# Side-chain swaps in an antibody Fv against an HTH arsR-type domain-containing protein

The target, an HTH arsR-type domain-containing protein: MDKLVEFFKVLSDETRLRILVLLFHKELCVCEMCEIMEETQPKISRHLAKLRDVGFVRDERQGQWIFYYLNLDDIVMRHIIETIVSNKERYSVIQKDIQRLHSKTKWCERKD

The starting Fv, numbered sequentially along each chain: VH: QITLKESGPTLVKPTQTLTLTCTVSGFSLTDYDVHWIRQPPGKALEWLGVIRNSGTTDYNAAFMSRLTITKDNSKNQVVLTMNNMDPVDTATYYCARAHGFRDYLPYWGQGTLVTVSS VL: DIQMTQSPSSLSASVGDRVTITCKASQDIEDLLAWYQQKPGKAPKLLIYDADTLETGVPDRFSGSGYGTDFTFTISSLQPEDIATYFCQQFFSPPLTFGQGTKLEIK

This is the structural model for those sequences.
């Protein structure tokens, strides 16, 4: 229960919601998220720090890049994100982020 | 090297409980999810469930009443328990590691055939 | 639950042929689809994830495409070692669901 309430508090911020929706689709580095979301690196990094501190994302260094990926183990939390993604057409900001993610061709180099 | 290996009985009688152990190497169970999938002879793969890095589980509703997945992070073991086995449960049982949050499965165990007959 | 419908169920082709297998999802899964190869008596092997991304070490004669509900898997020039059953898997939402498979044989 406490983790679920924290999840909703985190999602009350538009930027953190957008980050979680993107990471549902793919692990990303900060520069990739900035490009897709059309946001600044300081802003994205601040929100990632919050998400990492509460345990909803994890990071991994791969060469010169740090990649972030979701860490949502609660079935309700996963279903909430899935439901938002399934209704992406209703939310223009979400839809545009997903469209830019899908059309992106330049990526930070990933190991493995 | 990432590996998974299923072990346990190959023959089980109807109504008995099946217990299979998946022993993993090359990664930590605190970092990755492990899924159980079975394949009846000549049939499609069936997803049974997952135990997430946190220990949270999610089960296929068709098996939920008789299925339990547990793990021991320190022993690198994931355990499948399935109660009330029936001949229709005869299948090859696999454990597999997901990529990460995303549930595609780059690493599979070799599988173990479990036959349920009297 | 998301149903995956795969066609054809079996396919016979000659070495060098282009082979195409399709998979349809019962709802929009974006590009969150994987393709696997399974040889008799062996575990499945991941070939493609995110609909079109080759797993490391997979030959480039294998490819995938699609978005939404309709997905295609292609072998550009069939080789003898490609005899196997191929199937798709959605990873949008649990329960994870698989296509019933396409058994590929050489003429």
């Amino acid at each position: 229960m406490d983790k679920l309430v924290e999840f909703f508090k985190v999602l009350s911020d538009e930027t953190r919601l957008r980050i979680l929706v993107l990471l549902f689709h793919k692990e990303l580095c900060v520069c990739e998220m900035c490009e897709i979301m059309e946001e600044t690196q300081p802003k994205i990094s601040r929100h990632l720090a919050k998400l990492r501190d509460v345990g909803f994302v994890r990071d991994e260094r791969q060469g010169q890049w740090i990649f972030y990926y979701l860490n949502l183990d609660d079935i309700v939390m996963r279903h909430i994100i899935e439901t938002i993604v399934s209704n992406k057409e209703r939310y223009s900001v979400i839809q545009k982020d997903i469209q830019r993610l899908h059309s992106k061709t330049k990526w930070c180099e990933r190991k493995d | 090297q990432i590996t998974l290996k299923e072990s346990g009985p190959t023959l089980v009688k109807p109504t008995q409980t099946l217990t299979l152990t998946c022993t993993v190497s090359g990664f930590s169970l605190t970092d990755y999810d492990v899924h159980w999938i079975r394949q009846p002879p000549g049939k499609a793969l069936e997803w049974l469930g997952v135990i997430r890095n946190s220990g949270t589980t999610d089960y296929n509703a068709a098996f939920m009443s008789r299925l339990t997945i547990t793990k021991d992070n320190s022993k690198n073991q994931v355990v499948l328990t399935m109660n009330n086995m029936d001949p229709v449960d005869t299948a090859t049982y696999y454990c597999a590691r997901a990529h990460g949050f995303r549930d595609y499965l780059p690493y599979w165990g070799q599988g173990t055939l479990v036959t349920v007959s009297s | 639950d998301i149903q995956m419908t795969q066609s054809p169920s079996s396919l016979s082709a000659s070495v060098g042929d282009r082979v195409t297998i399709t998979c349809k999802a019962s709802q929009d899964i974006e590009d969150l689809l994987a393709w696997y190869q399974q040889k008799p008596g062996k575990a499945p092997k991941l070939l493609i994830y995110d609909a079109d991304t080759l797993e490391t070490g997979v030959p480039d004669r294998f490819s995938g495409s699609g978005y939404g509900t309709d997905f295609t898997f292609t072998i550009s020039s069939l080789q003898p070692e490609d005899i196997a059953t191929y199937f798709c898997q959605q990873f949008f939402s649990p329960p994870l669901t698989f296509g019933q498979g396409t058994k590929l044989e050489i003429k």

Every structure and every gain, loss or tie described here was estimated by computation, not measured.

## Heavy Arg102Leu

Heavy Arg102, in CDR-H3, formed a salt bridge with target Glu27, hydrogen-bonded to the backbone of target His25, and lay against both His25 and the like-charged Lys26. With leucine there, the variant ranked far worse than the start. No reliable binding arrangement emerged. Leucine can supply neither the charge nor the hydrogen bond, which probably explained the loss.

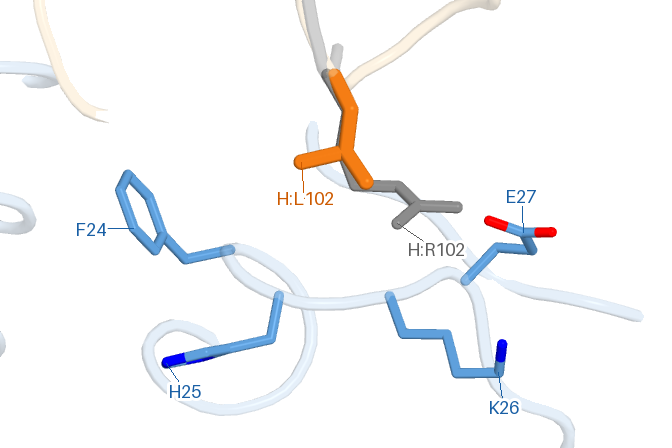
Heavy Arg102Leu is overlaid on the earlier pose, with the old side chain gray, the new one orange, and target Phe24, His25, Lys26 and Glu27 blue. These views use one predicted model apiece and draw its polar contacts as dashes; the description keeps to bonds found in a majority of the models.

## Heavy Arg52Glu and light Asp50Glu

In CDR-H2, heavy Arg52 rested against target Asp73 and Arg78, close to the latter's positive charge. Light Asp50, in CDR-L2, only grazed target Lys26. Predicted affinity was far lower after the two swaps, and the Fv could not be placed with confidence. Glutamate might have suited target Arg78 yet repelled Asp73, though this pair did not isolate that effect.

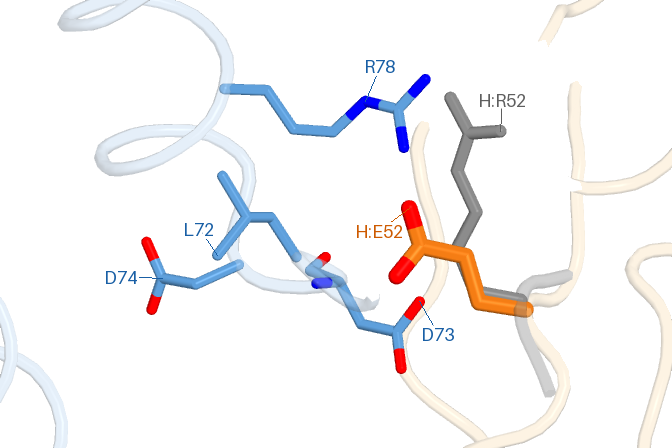
Heavy Arg52Glu is superimposed on the earlier pose beside target Leu72, Asp73, Asp74 and Arg78.

## Light Asp28Glu and light Phe92Val

Light Asp28, in CDR-L1, made a salt bridge with target Lys88, while light Phe92, in CDR-L3, covered target Phe24 and Val85. The result was a large predicted loss, with an uncertain complex. Valine may have been too short to span that hydrophobic patch, or the longer acid may have met the lysine poorly.

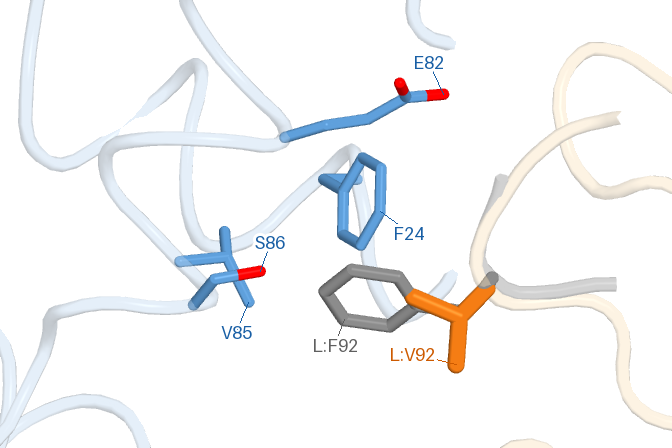
Light Phe92Val appears with target Phe24, Glu82, Val85 and Ser86.

## Heavy Asp31Tyr and heavy Phe101Met

Heavy Asp31, in CDR-H1, held target Arg58 through a salt bridge and a backbone hydrogen bond. Heavy Phe101, in CDR-H3, sat against target Phe24, Leu70 and Arg78. This variant ranked far worse and yielded no trustworthy contacts. Tyrosine removed the charge that paired with the arginine, a plausible cost, but the methionine's share could not be separated.

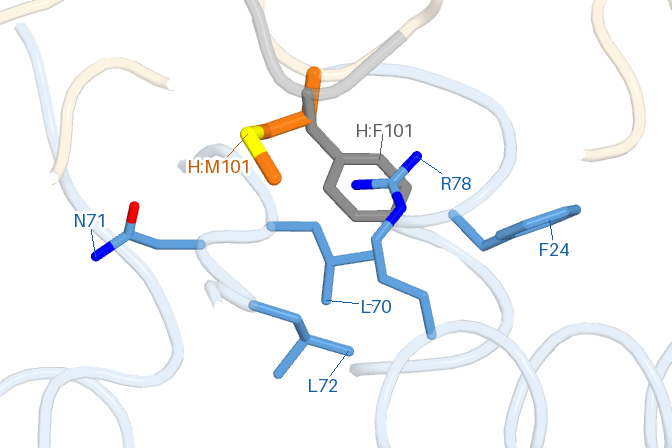
Heavy Phe101Met is shown among target Phe24, Leu70, Asn71, Leu72 and Arg78.

## Heavy Asn53Arg and heavy Ser54Tyr

These CDR-H2 neighbors both hydrogen-bonded to a target loop, heavy Asn53 to Asn71 and heavy Ser54 to Asp73, against which it also nestled. Swapping them left predicted affinity much lower. The binding geometry was unresolved, but short polar side chains likely fitted this close approach better than two bulky ones.

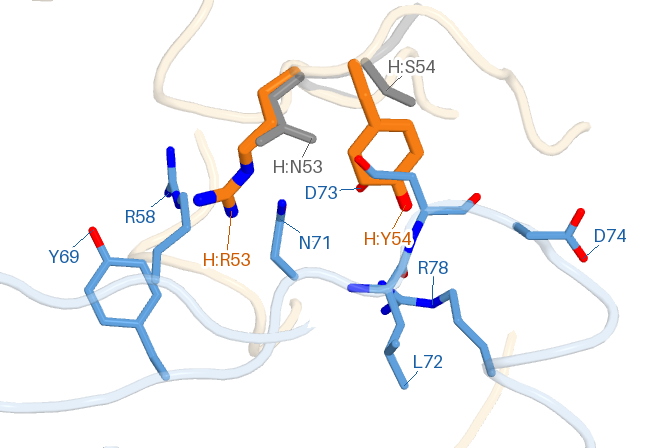
Heavy Asn53Arg and Ser54Tyr are laid onto the earlier pose near target Arg58, Asn71, Asp73 and Arg78.

## Heavy Thr30Glu and heavy Arg52Glu

Heavy Thr30, in CDR-H1, scarcely reached target Arg58, whereas heavy Arg52 leaned on target Asp73 and Arg78. Making both acidic brought a large predicted loss and no dependable model of the complex. Arg52Glu had now appeared in two poor variants, which cast suspicion on it without proving the case.

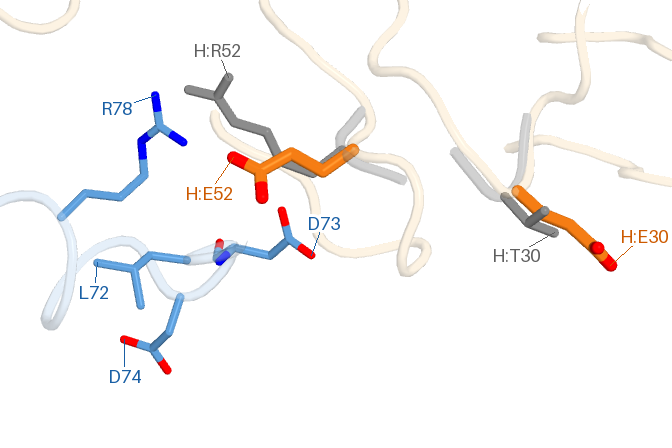
Heavy Thr30Glu and Arg52Glu are overlaid on the earlier pose, with target Leu72, Asp73, Asp74 and Arg78.

## Light Leu32Trp

Light Leu32, in CDR-L1, made hydrophobic contact with target Phe24. Tryptophan alone made the variant rank far worse. Its position on the target was left in doubt. The double ring was probably too large for the space, since a bigger hydrophobic side chain helps only where there is room for it.

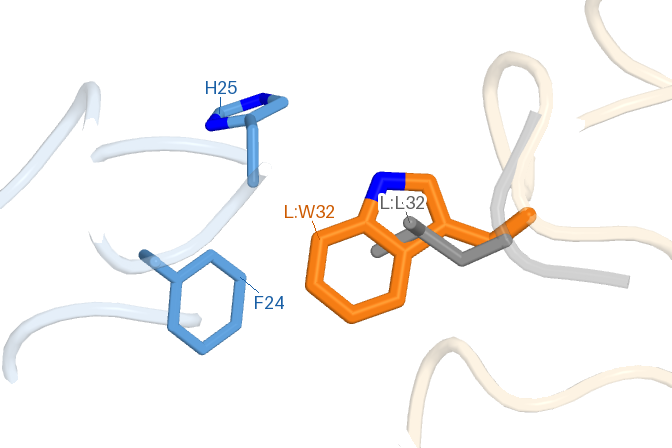
Light Leu32Trp is drawn beside target Phe24 and His25.

## Heavy Arg52Tyr and light Ser93Asp

Tyrosine replaced heavy Arg52, next to target Asp73 and Arg78, and aspartate replaced light Ser93, which hydrogen-bonded from CDR-L3 to target Glu82. Predicted affinity was far lower, so the start remained the working design. No convincing bound structure was obtained. An acid facing Glu82 would be expected to turn a hydrogen bond into repulsion, although losing the arginine may also have mattered.

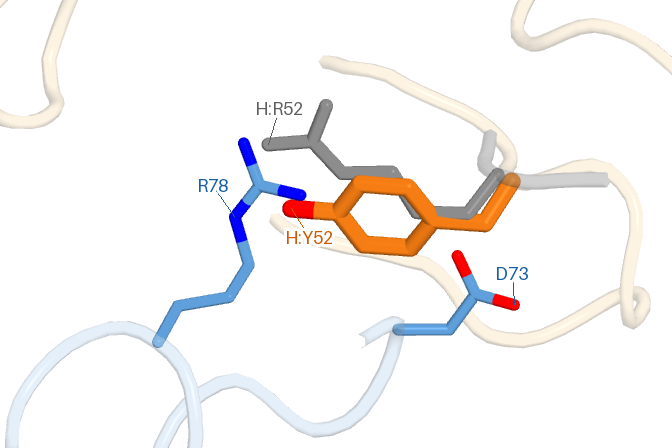
Heavy Arg52Tyr is set onto the earlier pose next to target Asp73 and Arg78.

## Heavy Thr56Glu and light Glu55His

Heavy Thr56, in CDR-H2, touched target Asp73, and light Glu55, in CDR-L2, had no lasting contact with the target. The variant ranked better and became the working design, carrying both swaps forward.

Light His55 hydrogen-bonded to target Asp112, and the adjacent light Thr56 gained a backbone hydrogen bond to the same residue. Heavy Glu56 still touched target Asp73 but came near the like-charged Asp74. Trading an acid for a hydrogen-bond donor near Asp112 seemed the likelier source of the gain, though neither swap was tried alone.

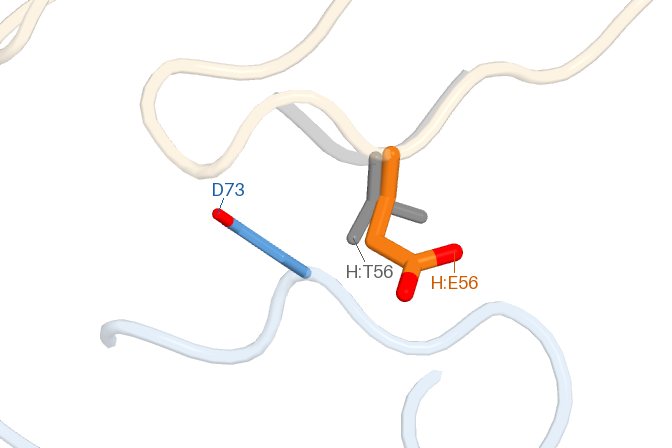
Heavy Thr56Glu is shown with target Asp73.

## Light Leu32Phe and light Tyr49Ser

In the working design, light Leu32 contacted target Phe24 and His25, and the framework residue light Tyr49 lay against target Asp112. These swaps produced a predicted loss and were dropped.

Light Phe32 kept both partners, but light Ser49 made no steady contact. Elsewhere, light Asp50 lost its salt bridge to target Lys26, light Glu30 its packing against target His25, and heavy Asp31 its backbone hydrogen bond to target Arg58. Removing one ring and adding another may have shifted the whole Fv.

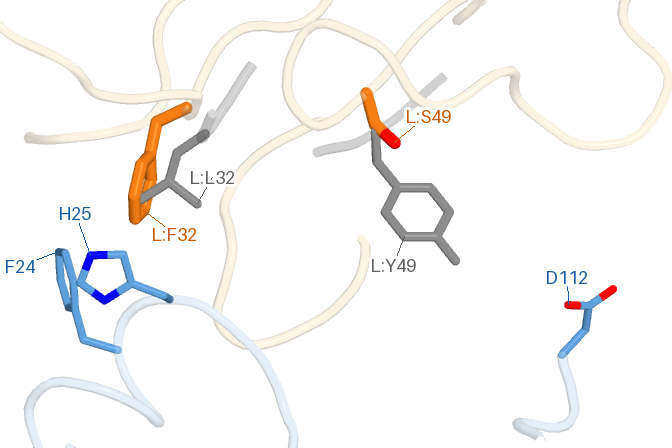
Light Leu32Phe and Tyr49Ser appear with target Phe24, His25 and Asp112.

## Heavy Gly100Lys

Heavy Gly100, in CDR-H3, had no side chain and no consistent target contact. Predicted affinity was higher with lysine, and the swap joined the working design. Heavy Lys100 formed a salt bridge with target Glu60 and lay along target Tyr69. As the only change, it earned the credit, probably because its long hydrocarbon stem and charged tip suited these two strand residues.

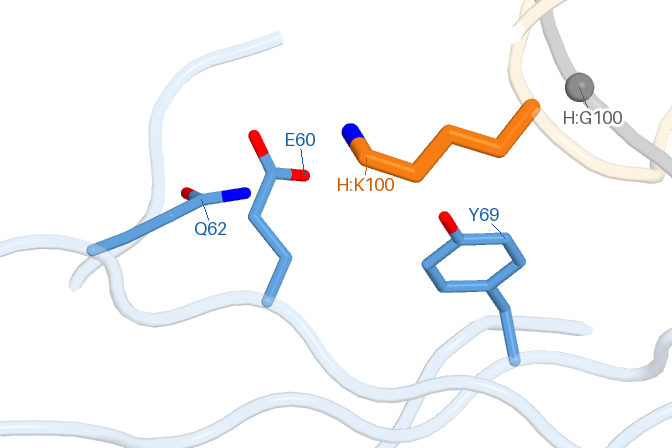
Heavy Gly100Lys is drawn with target Glu60, Gln62 and Tyr69.

## Heavy Lys100Asn and heavy Phe101Leu

This pair altered heavy Lys100, the partner of target Glu60 and Tyr69, and heavy Phe101, which still met target Phe24, Leu70 and Arg78. It ranked far worse than the working design, with no well-defined complex. Asparagine is short and neutral, so forfeiting the salt bridge was a likely cause, though leucine could have contributed.

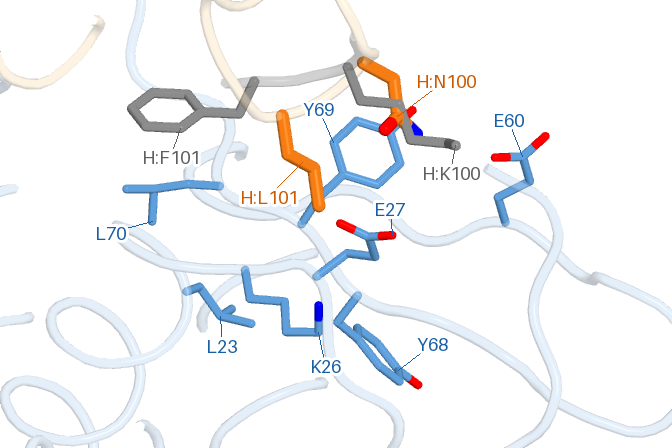
Heavy Lys100Asn and Phe101Leu are superimposed on the earlier pose near target Glu27, Glu60, Tyr69 and Leu70.

## Heavy Arg52Glu

At this stage, heavy Arg52 was notable only for lying near the positive charge of target Arg78. Reversing its charge, with no other swap, caused a large predicted loss, and the Fv found no credible placement. That one contact did not explain the result. Repulsion from nearby target Asp73 was a possibility, and every variant lacking this arginine, including the tyrosine one, had fared badly.

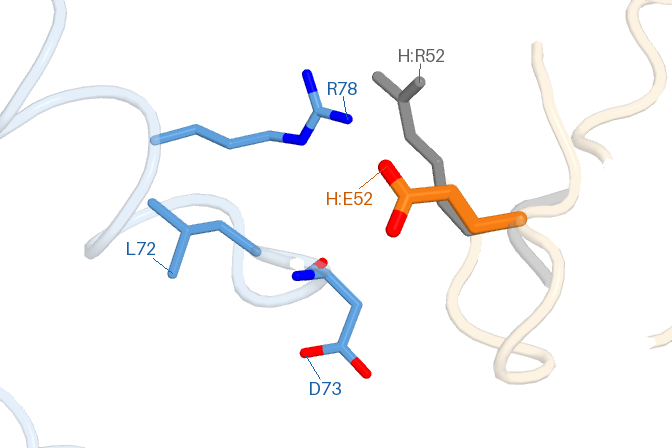
Heavy Arg52Glu is laid over the earlier pose alongside target Leu72, Asp73 and Arg78.

## Heavy Phe101Val and light His55Lys

Heavy Phe101 pressed against target Phe24, Leu70 and Arg78, while light His55 hydrogen-bonded to target Asp112. Predicted affinity was lower for this variant, and the working design stood.

Heavy Val101 touched target Tyr69 instead, and light Lys55 had no stable partner despite a charge complementary to Asp112. Losing the histidine's hydrogen bond may have hurt, but its effect could not be told apart from the valine's.

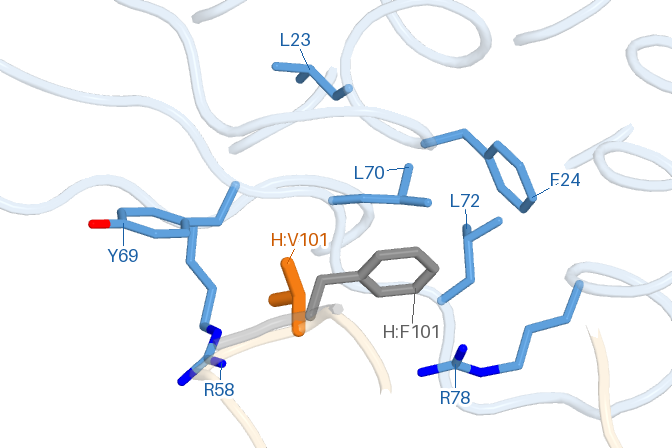
Heavy Phe101Val is shown amid target Phe24, Tyr69, Leu70 and Arg78.

## Heavy Phe101Gly and light Glu30Asp

One swap removed the heavy Phe101 ring from target Phe24, Leu70 and Arg78. The other shortened light Glu30, in CDR-L1, which touched and hydrogen-bonded to target His25 and formed a salt bridge with target Lys88. Together they gave a predicted gain, and both entered the working design.

Light Asp30 kept all those interactions, while heavy Gly101 merely brushed target Tyr69 and Leu70. Heavy Lys100 gained packing against target Glu60, as did light Leu32 against target His25. Heavy Asp31 lost its backbone hydrogen bond to target Arg58, and light Asp31 lost a hydrogen bond to target His102. Glycine may have let CDR-H3 settle, or the shorter acid may have held its partners with less freedom to lose. The contacts did not decide between these explanations.

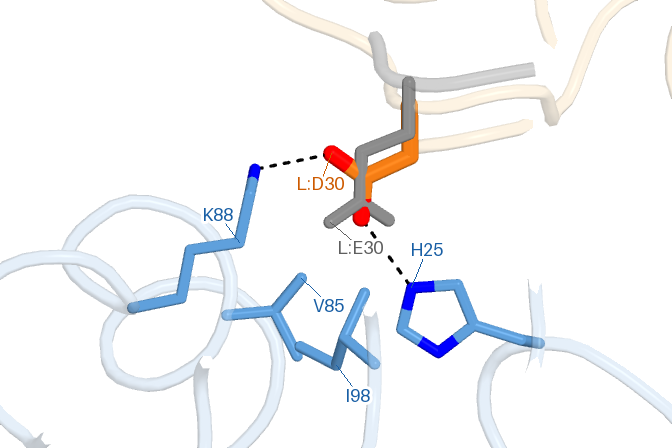
Light Glu30Asp appears with target His25, Val85, Lys88 and Ile98.

## Heavy Thr57Glu

Heavy Thr57, in CDR-H2, made only glancing contact with target Ile75. With glutamate, the variant ranked about level with the working design, and the swap was not kept. The new residue was just as marginal a partner for Ile75, suggesting that this position lay too far out to matter much.

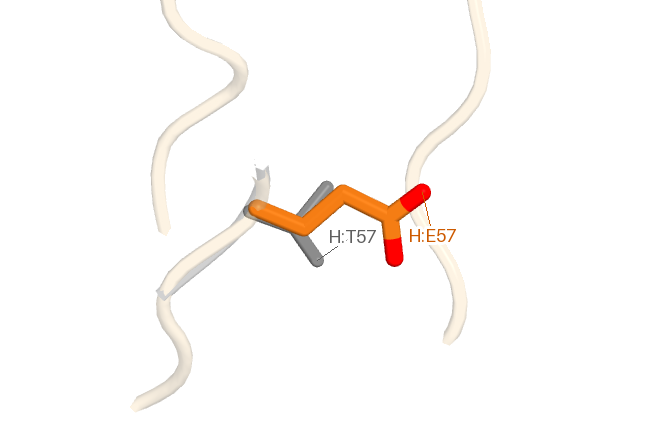
Heavy Thr57Glu is shown with no target residue near enough to draw.

## The resulting design and what the target favored

The best design overall combined heavy Thr56Glu, Gly100Lys and Phe101Gly with light Glu30Asp and Glu55His. It ranked far better than the start, and its interface was modelled with confidence.

Its sequence: VH: QITLKESGPTLVKPTQTLTLTCTVSGFSLTDYDVHWIRQPPGKALEWLGVIRNSGETDYNAAFMSRLTITKDNSKNQVVLTMNNMDPVDTATYYCARAHKGRDYLPYWGQGTLVTVSS VL: DIQMTQSPSSLSASVGDRVTITCKASQDIDDLLAWYQQKPGKAPKLLIYDADTLHTGVPDRFSGSGYGTDFTFTISSLQPEDIATYFCQQFFSPPLTFGQGTKLEIK

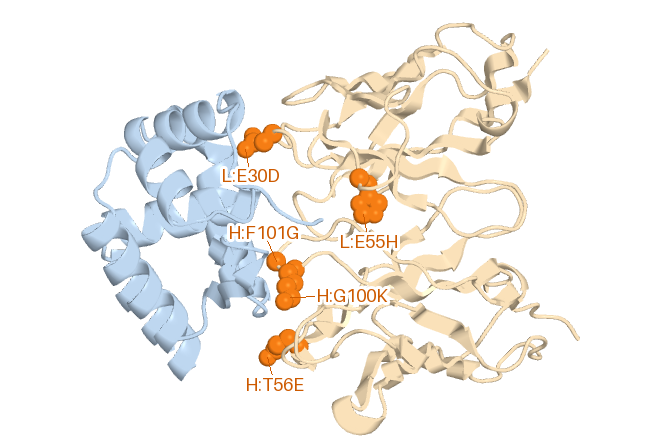
The whole final complex has the target in pale blue, the binder in pale orange, and side chains that differ from the start as orange spheres.

On the heavy chain, the predictions favored a charged CDR-H3: long, positive Lys100 and Arg102 for target Glu60 and Glu27, and acidic Asp103 for target Arg78. Heavy position 101 needed no aromatic ring, at least when glycine came with light Asp30. They also favored keeping heavy Asp31 opposite target Arg58, and heavy Arg52 with small, polar Asn53 and Ser54 along the target loop bearing Asn71 and Asp73.

On the light chain, they favored short acids at 28 and 30 for target Lys88 and at 50 for target Lys26. Hydrophobic light Leu32 and Phe92 flanked target Phe24, and hydrogen-bond donors met the target's acids: light Ser93 at Glu82, and light Tyr49, His55 and Thr56 at Asp112.

The clearest things to avoid, each a large predicted loss on its own, were leucine at heavy 102, glutamate at heavy 52 and tryptophan at light 32. Paired swaps also argued, less directly, against bulk at heavy 53 and 54, smaller side chains at light 49 and 92, and an acid facing target Glu82.